The starting design is a 70-residue helical minibinder that lies against a DUF7214 domain-containing protein, mainly across its strands and neighboring loops.

Target sequence: MSITITRHAGPLDLVRIRACDERSTIAMALEVNLSQFGGDRYWQIAVIRSAPGLLEPVTYPRIDDERDAETWIRYLAELVLRAEQAEAVTQ

Starting binder: MSRLFRLLLERIKDFKELVKSSSGENKKLARSAWRLFKRAFPDVDEDDDEDIEEALIYVIALKELIKKNN

The predicted pose of the binder on its target:
């Protein structure tokens, strides 16, 4: 089980942190910066690979610290991989 | 059209309605938020769940912020 963390700046220089395996992105943290509108800056967690976890991003925690966000997505990605392995055994 | 992309389109429609129903300074704020969204996510790929999720995160966050200022 091998999870790689990558970091990319997208449009408006907003950062994405991804937890991936060999196939695809499992979970991510997106930088949300609403400071120009008087709002907060935080990291929004999303689990990409799981269909139930993709219903609404608001159901995932908002994290203030980037290191905590990275820890969260690594942990969530590990849980997804363990669940996939368990599913494959029980078929 | 995927279920996730349909959800995004619905949330975008909701945000556009929020802009239309806003007035005064809140309308200025809502228009500015819409412009930021369009600059950040000009062409969301309906086949890329990451693009869709990122856009969903932002449109929901912006809508919440505008509603709090109403």
């Amino acid at each position: 089980m091998s999870i790689t963390i990558t970091r990319h700046a997208g449009p408006l220089d907003l950062v994405r942190i991804r937890a991936c395996d060999e196939r695809s992105t499992i979970a991510m943290a997106l930088e949300v910066n609403l400071s120009q509108f008087g709002g907060d800056r935080y990291w929004q967690i999303a689990v990409i690979r799981s269909a139930p976890g993709l219903l609404e991003p608001v159901t995932y925690p908002r994290i203030d610290d980037e290191r905590d966000a990275e820890t969260w997505i690594r942990y969530l990605a590990e849980l997804v991989l363990r669940a996939e392995q368990a599913e494959a055994v029980t078929q | 059209m995927s279920r996730l992309f349909r959800l995004l389109l619905e949330r975008i429609k909701d945000f556009k309605e929020l802009v239309k129903s806003s007035s005064g300074e809140n309308k200025k704020l809502a228009r500015s938020a819409w412009r930021l969204f369009k600059r950040a996510f000009p062409d969301v790929d309906e086949d890329d769940d990451e693009d869709i999720e990122e856009a969903l995160i932002y449109v929901i966050a912006l809508k919440e912020l505008i509603k709090k200022n109403n």

Helix 3 makes most of the contacts. Its E50 and E54 pair with target R16 and R18, its I57 and Y58 cover the strand surface around target L30, and its L62 and L65 meet target L34 and F37. Helix 2 closes over target L12 and F37, while R11 on helix 1 reaches target E56. All structures and binding outcomes here come from computation, not measurement. Each step mutates the best design so far, which I call the baseline.

Versus the baseline, the E50R/L56V variant is probably a far weaker binder. Binder E50 forms a salt bridge with target R18 and a hydrogen bond to T25, and binder L56 rests on target P57. The variant has no reliable docked position. An arginine facing R18 could well be repelled, but the two mutations cannot be separated.

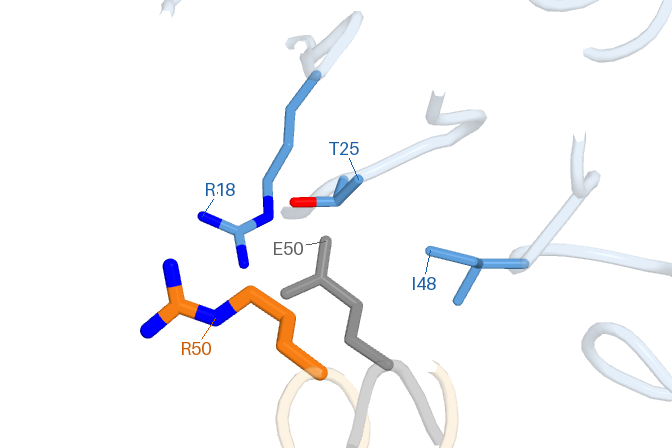
E50R beside target R18, T25 and I48, with the old side chain gray, the new one orange and target residues blue. These views use one predicted model apiece and draw its polar contacts as dashes; some don't hold up in repeat predictions, and the text doesn't count them.

Under L7A/L65P, predicted binding is much worse. Binder L7 only grazes target E56, whereas L65 lies against target L34 and F37. Again the complex cannot be placed with confidence. I suspect the proline, which would disturb helix 3, though the alanine may contribute.

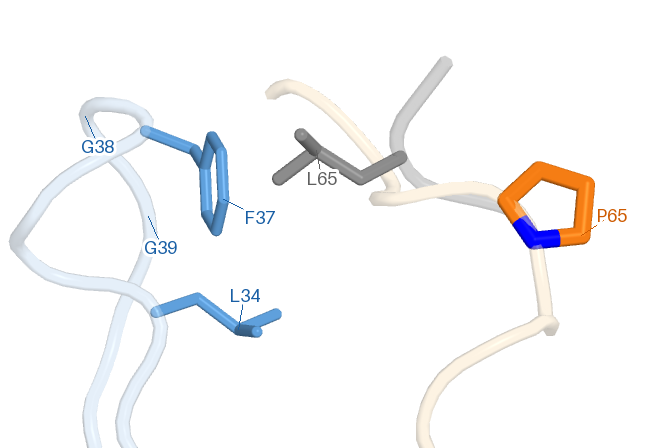
L65P near target L34, F37, G38 and G39.

Binding-wise, the A33I variant is predicted to be severely impaired. Binder A33, on helix 2, sits against target F37, and with isoleucine no dependable arrangement emerges. A branched side chain probably needs more room than this spot offers. The starting design remains the baseline.

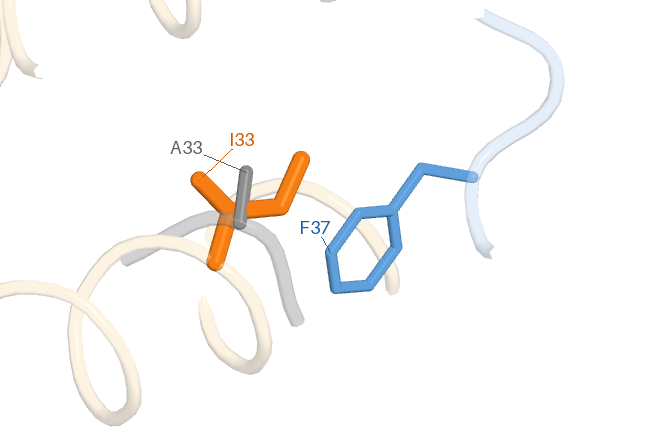
A33I next to target F37.

Modeling F41Y/E53A appears to leave binding unaffected. At binder loop position 41, a faint contact with target R16 gives way to tyrosine packing against P11. On helix 3, E53 leans on target I48, whereas alanine only skims M28, A46 and I48. A gain and a loss may cancel, and neither mutation is kept.

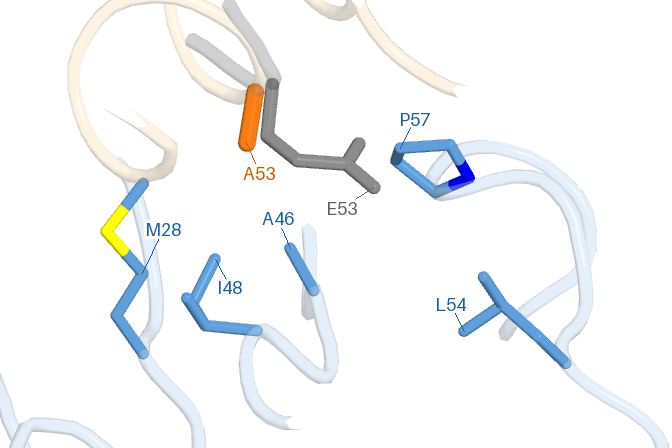
E53A with target M28, A46, I48 and P57.

E53M probably gives a stronger binder than the baseline. Methionine retains the contact with target I48 and extends to A46 and P57. This patch is nonpolar, so a long, flexible hydrophobic chain plausibly suits it better than a carboxylate, and fills space that alanine cannot. Salt bridges also shift: binder E50 and D51 pick up target R16, while binder R11 loses target E56 and binder E54 loses target R18. This variant becomes the baseline.

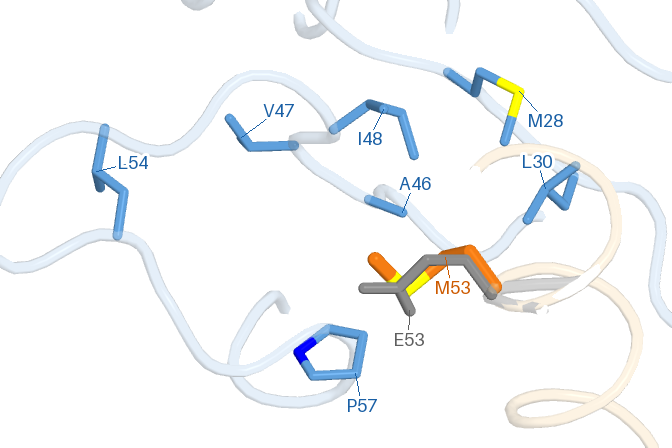
E53M among target M28, A46, I48 and P57.

Under Y58F, computed binding is essentially unchanged. The binder's tyrosine contacts target L14 and V32 and hydrogen-bonds to the backbone of N33. Phenylalanine gives these up and meets target L12 instead, so the hydroxyl seems dispensable. The baseline keeps Y58.

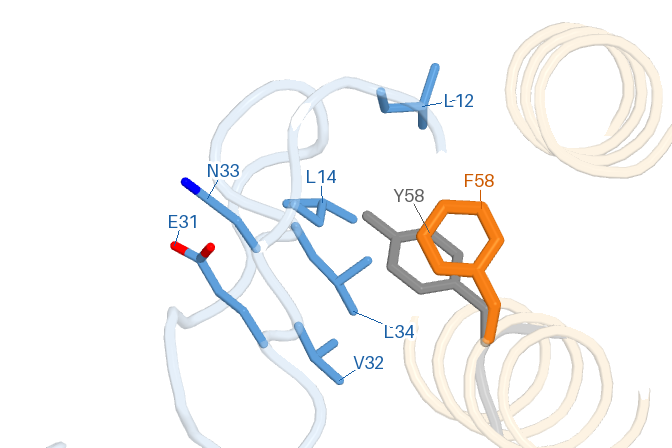
Y58F with target L12, L14, V32 and N33.

For E50G, the prediction is again unchanged binding. Binder E50 bridges to target R16 and R18 and contacts T25 and M28, whereas glycine merely brushes R18 and I48. Binder D48 and D51 now pair with target R18, which suggests that neighboring acids can cover the loss. The mutation is not kept.

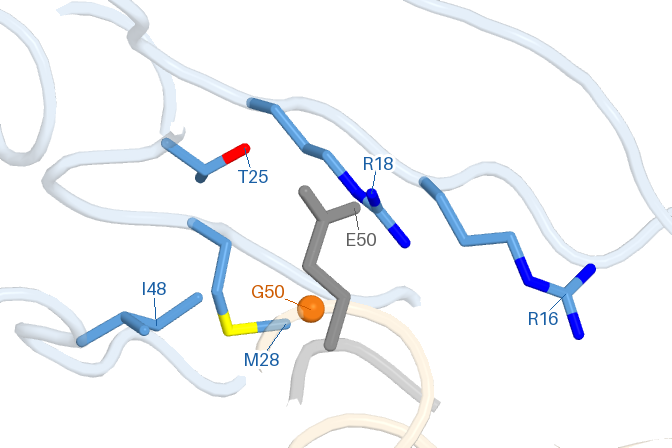
E50G near target R16, R18, T25 and M28.

S32E appears to leave modeled binding where it was. Binder S32, on helix 2, lies against target F37, and glutamate makes only a glancing contact there. A carboxylate has little to offer that ring, and serine stays.

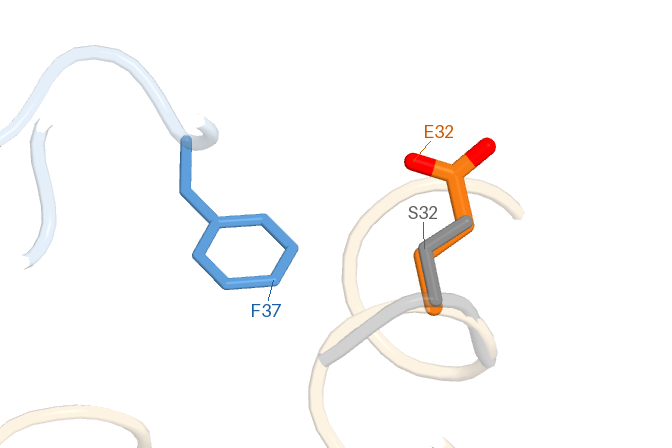
S32E beside target F37.

Versus the baseline, S32L is probably the weaker binder. Leucine touches target F37, as serine does. A hydrophobic side chain beside an aromatic ring looks reasonable, and the contacts do not explain the drop. It is discarded.

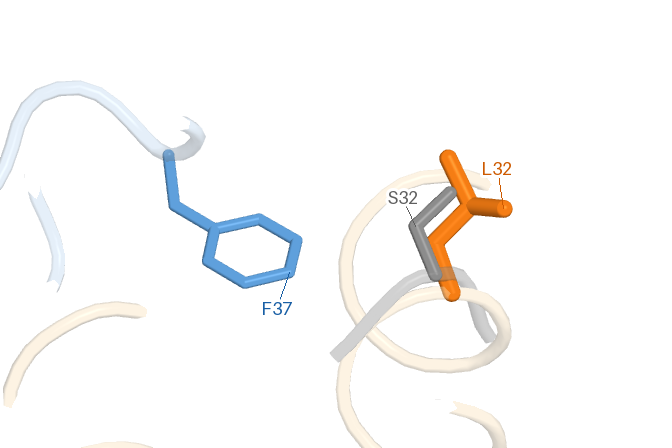
S32L beside target F37.

Under L65F, predicted binding holds level. The new ring on helix 3 preserves leucine's contacts with target L34 and F37 and spreads onto G38 and G39. There is evidently room for a larger hydrophobe, but covering more of this loop brings no advantage, so leucine stays.

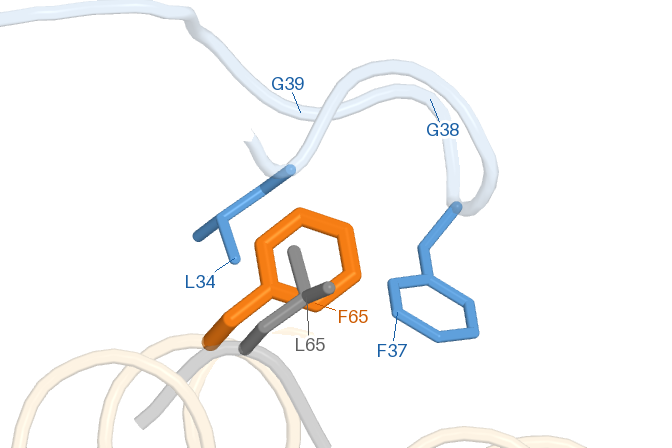
L65F against target L34, F37, G38 and G39.

The L36T/E50S variant is computed to bind about as well as the baseline. At binder position 36, threonine keeps target F37 but loses L12. Serine at 50 still hydrogen-bonds to target T25 but cannot form glutamate's salt bridges. Binder D51 switches from target R16 to R18, perhaps compensating. Neither mutation is carried forward.

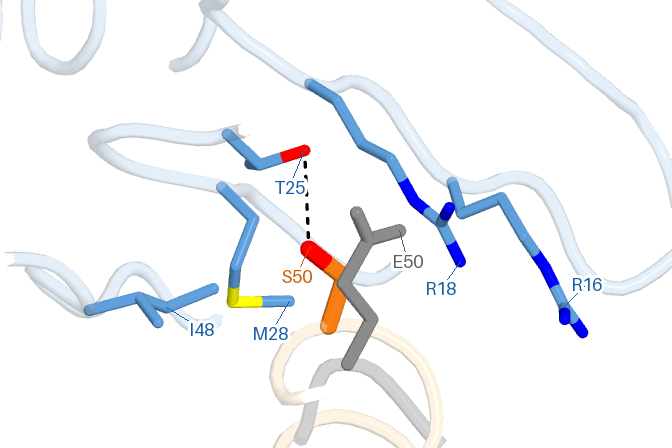
E50S with target R16, R18 and T25.

Modeling D51M shows no real effect on binding. Binder D51 pairs with target R16, while methionine finds no lasting partner. Binder E50 also loses that arginine, but E54 regains target R18. The acids of helix 3 seem able to share the work, and the baseline stands.

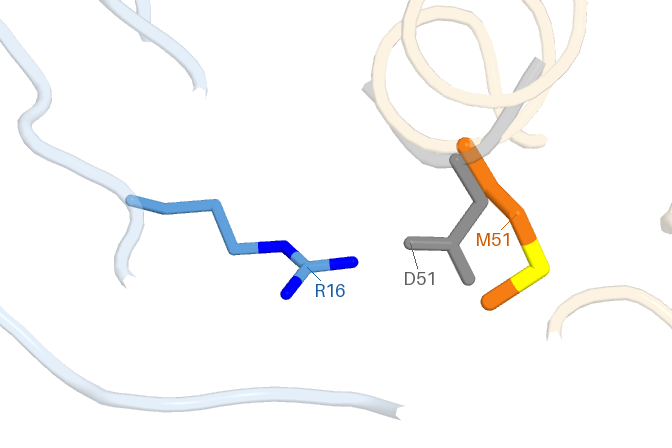
D51M near target R16.

E54D is probably just as good a binder as the baseline. The shorter acid on helix 3 keeps both the salt bridge to target R16 and the contact with L30. With much the same chemistry, the tie is unsurprising, and glutamate stays.

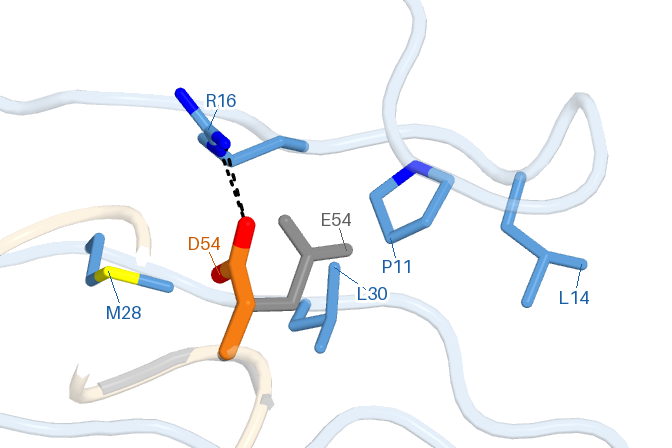
E54D with target R16, M28 and L30.

Under Y58R/L62M, binding is predicted to be unaffected. Arginine at binder position 58 keeps target L14, loses V32, and hydrogen-bonds to the backbone of E31 instead of N33. Its aliphatic stem may partly replace the ring. Methionine at 62 only grazes target L34, where leucine meets both L34 and F37. The pair is not adopted.

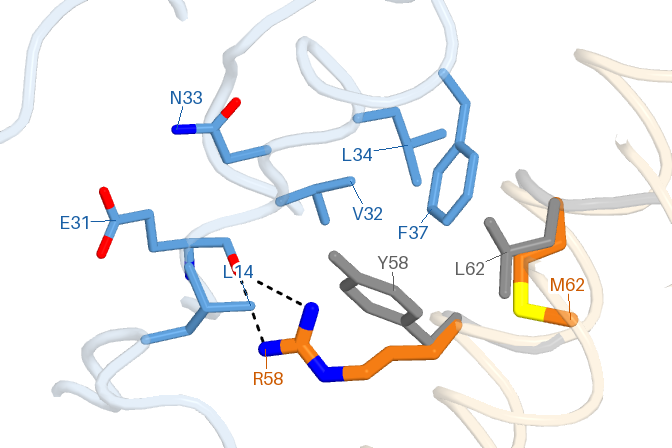
Y58R and L62M with target L14, E31, N33, L34 and F37.

Binding-wise, D49E/D51E is expected to change little. Binder position 49 stays at the fringe of target I48, while the longer acid at 51 loses its bridge to target R16, as does binder E50. Binder E54 retains its own bridge to R16, which may suffice. The baseline still carries only E53M.

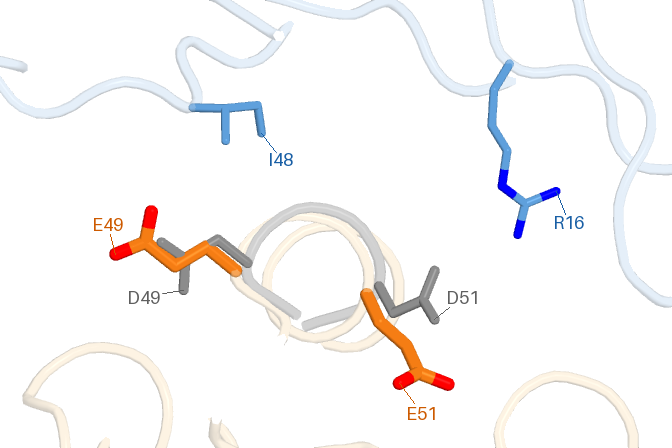
D49E and D51E near target R16 and I48.

Modeling L36Y/E54V appears to enhance binding. On helix 2, tyrosine keeps leucine's contacts with target L12 and F37 and adds Q36, although binder A33 loses touch with target F37. On helix 3, valine gives up the salt bridge and nestles against target R16, M28 and L30. A broader ring on the loops and a nonpolar residue on the strands could both help, but neither is tested alone. Both enter the baseline.

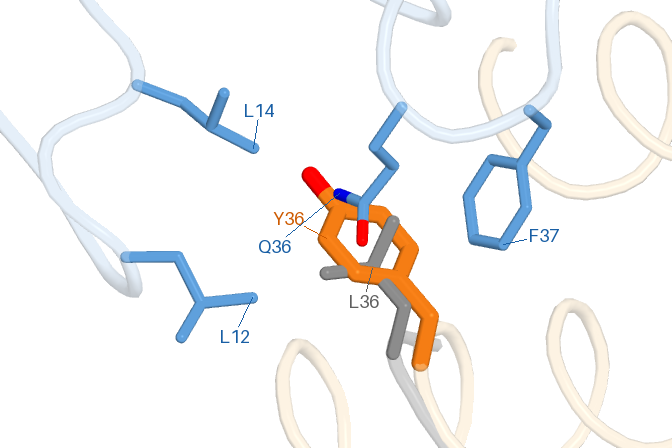
L36Y with target L12, Q36 and F37.

A40L probably binds about as well as this new baseline. Alanine and leucine at this helix 2 position both contact target L12. The extra bulk fits but finds no further partner, so alanine is retained.

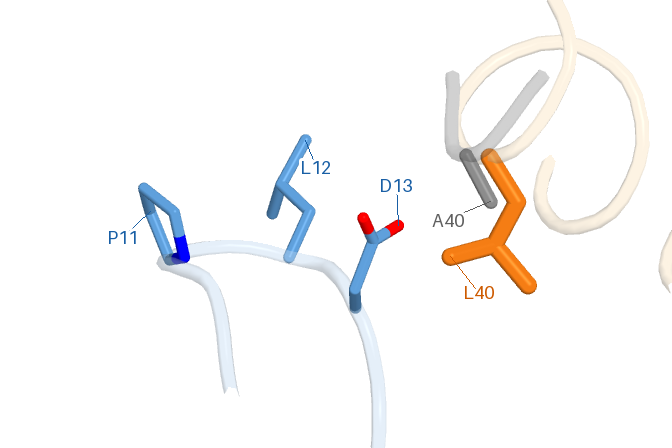
A40L near target P11, L12 and D13.

The best design overall carries L36Y/E53M/E54V. It is predicted to bind better than the starting design, and its interface is modeled with confidence.

Final binder: MSRLFRLLLERIKDFKELVKSSSGENKKLARSAWRYFKRAFPDVDEDDDEDIMVALIYVIALKELIKKNN

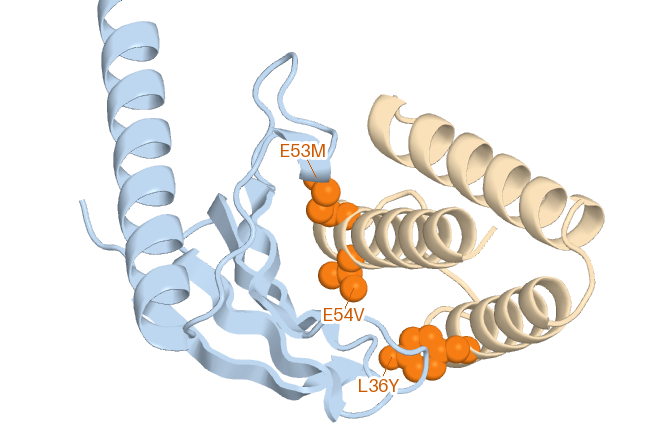
The final complex, with the target pale blue, the binder pale orange and the side chains that differ from the start as orange spheres.

For this target, the predictions favor a largely hydrophobic helix 3 face with acids at its edges. The clearest lesson is a long nonpolar side chain at binder position 53, reaching target M28, A46, I48 and P57. Beside it, binder V54, I57 and Y58 cover the strands around target L30, though 58 tolerates phenylalanine and, alongside L62M, arginine. Binder L29, Y36, L62 and L65 surround target F37, with Y36 and A40 also meeting target L12. Tyrosine at 36 and valine at 54 are favored as a pair.

Some negative charge around binder positions 48 to 51 seems to suit target R16 and R18, although neither E50 nor D51 is individually required. The binder also keeps bridges from R11 to target E56 and from E64 to target R62. The predictions argue for keeping position 33 small and avoiding leucine at 32. They also warn against arginine at 50 and proline at 65, each seen only with a second mutation. Extra bulk at 40 or 65 brings no predicted gain.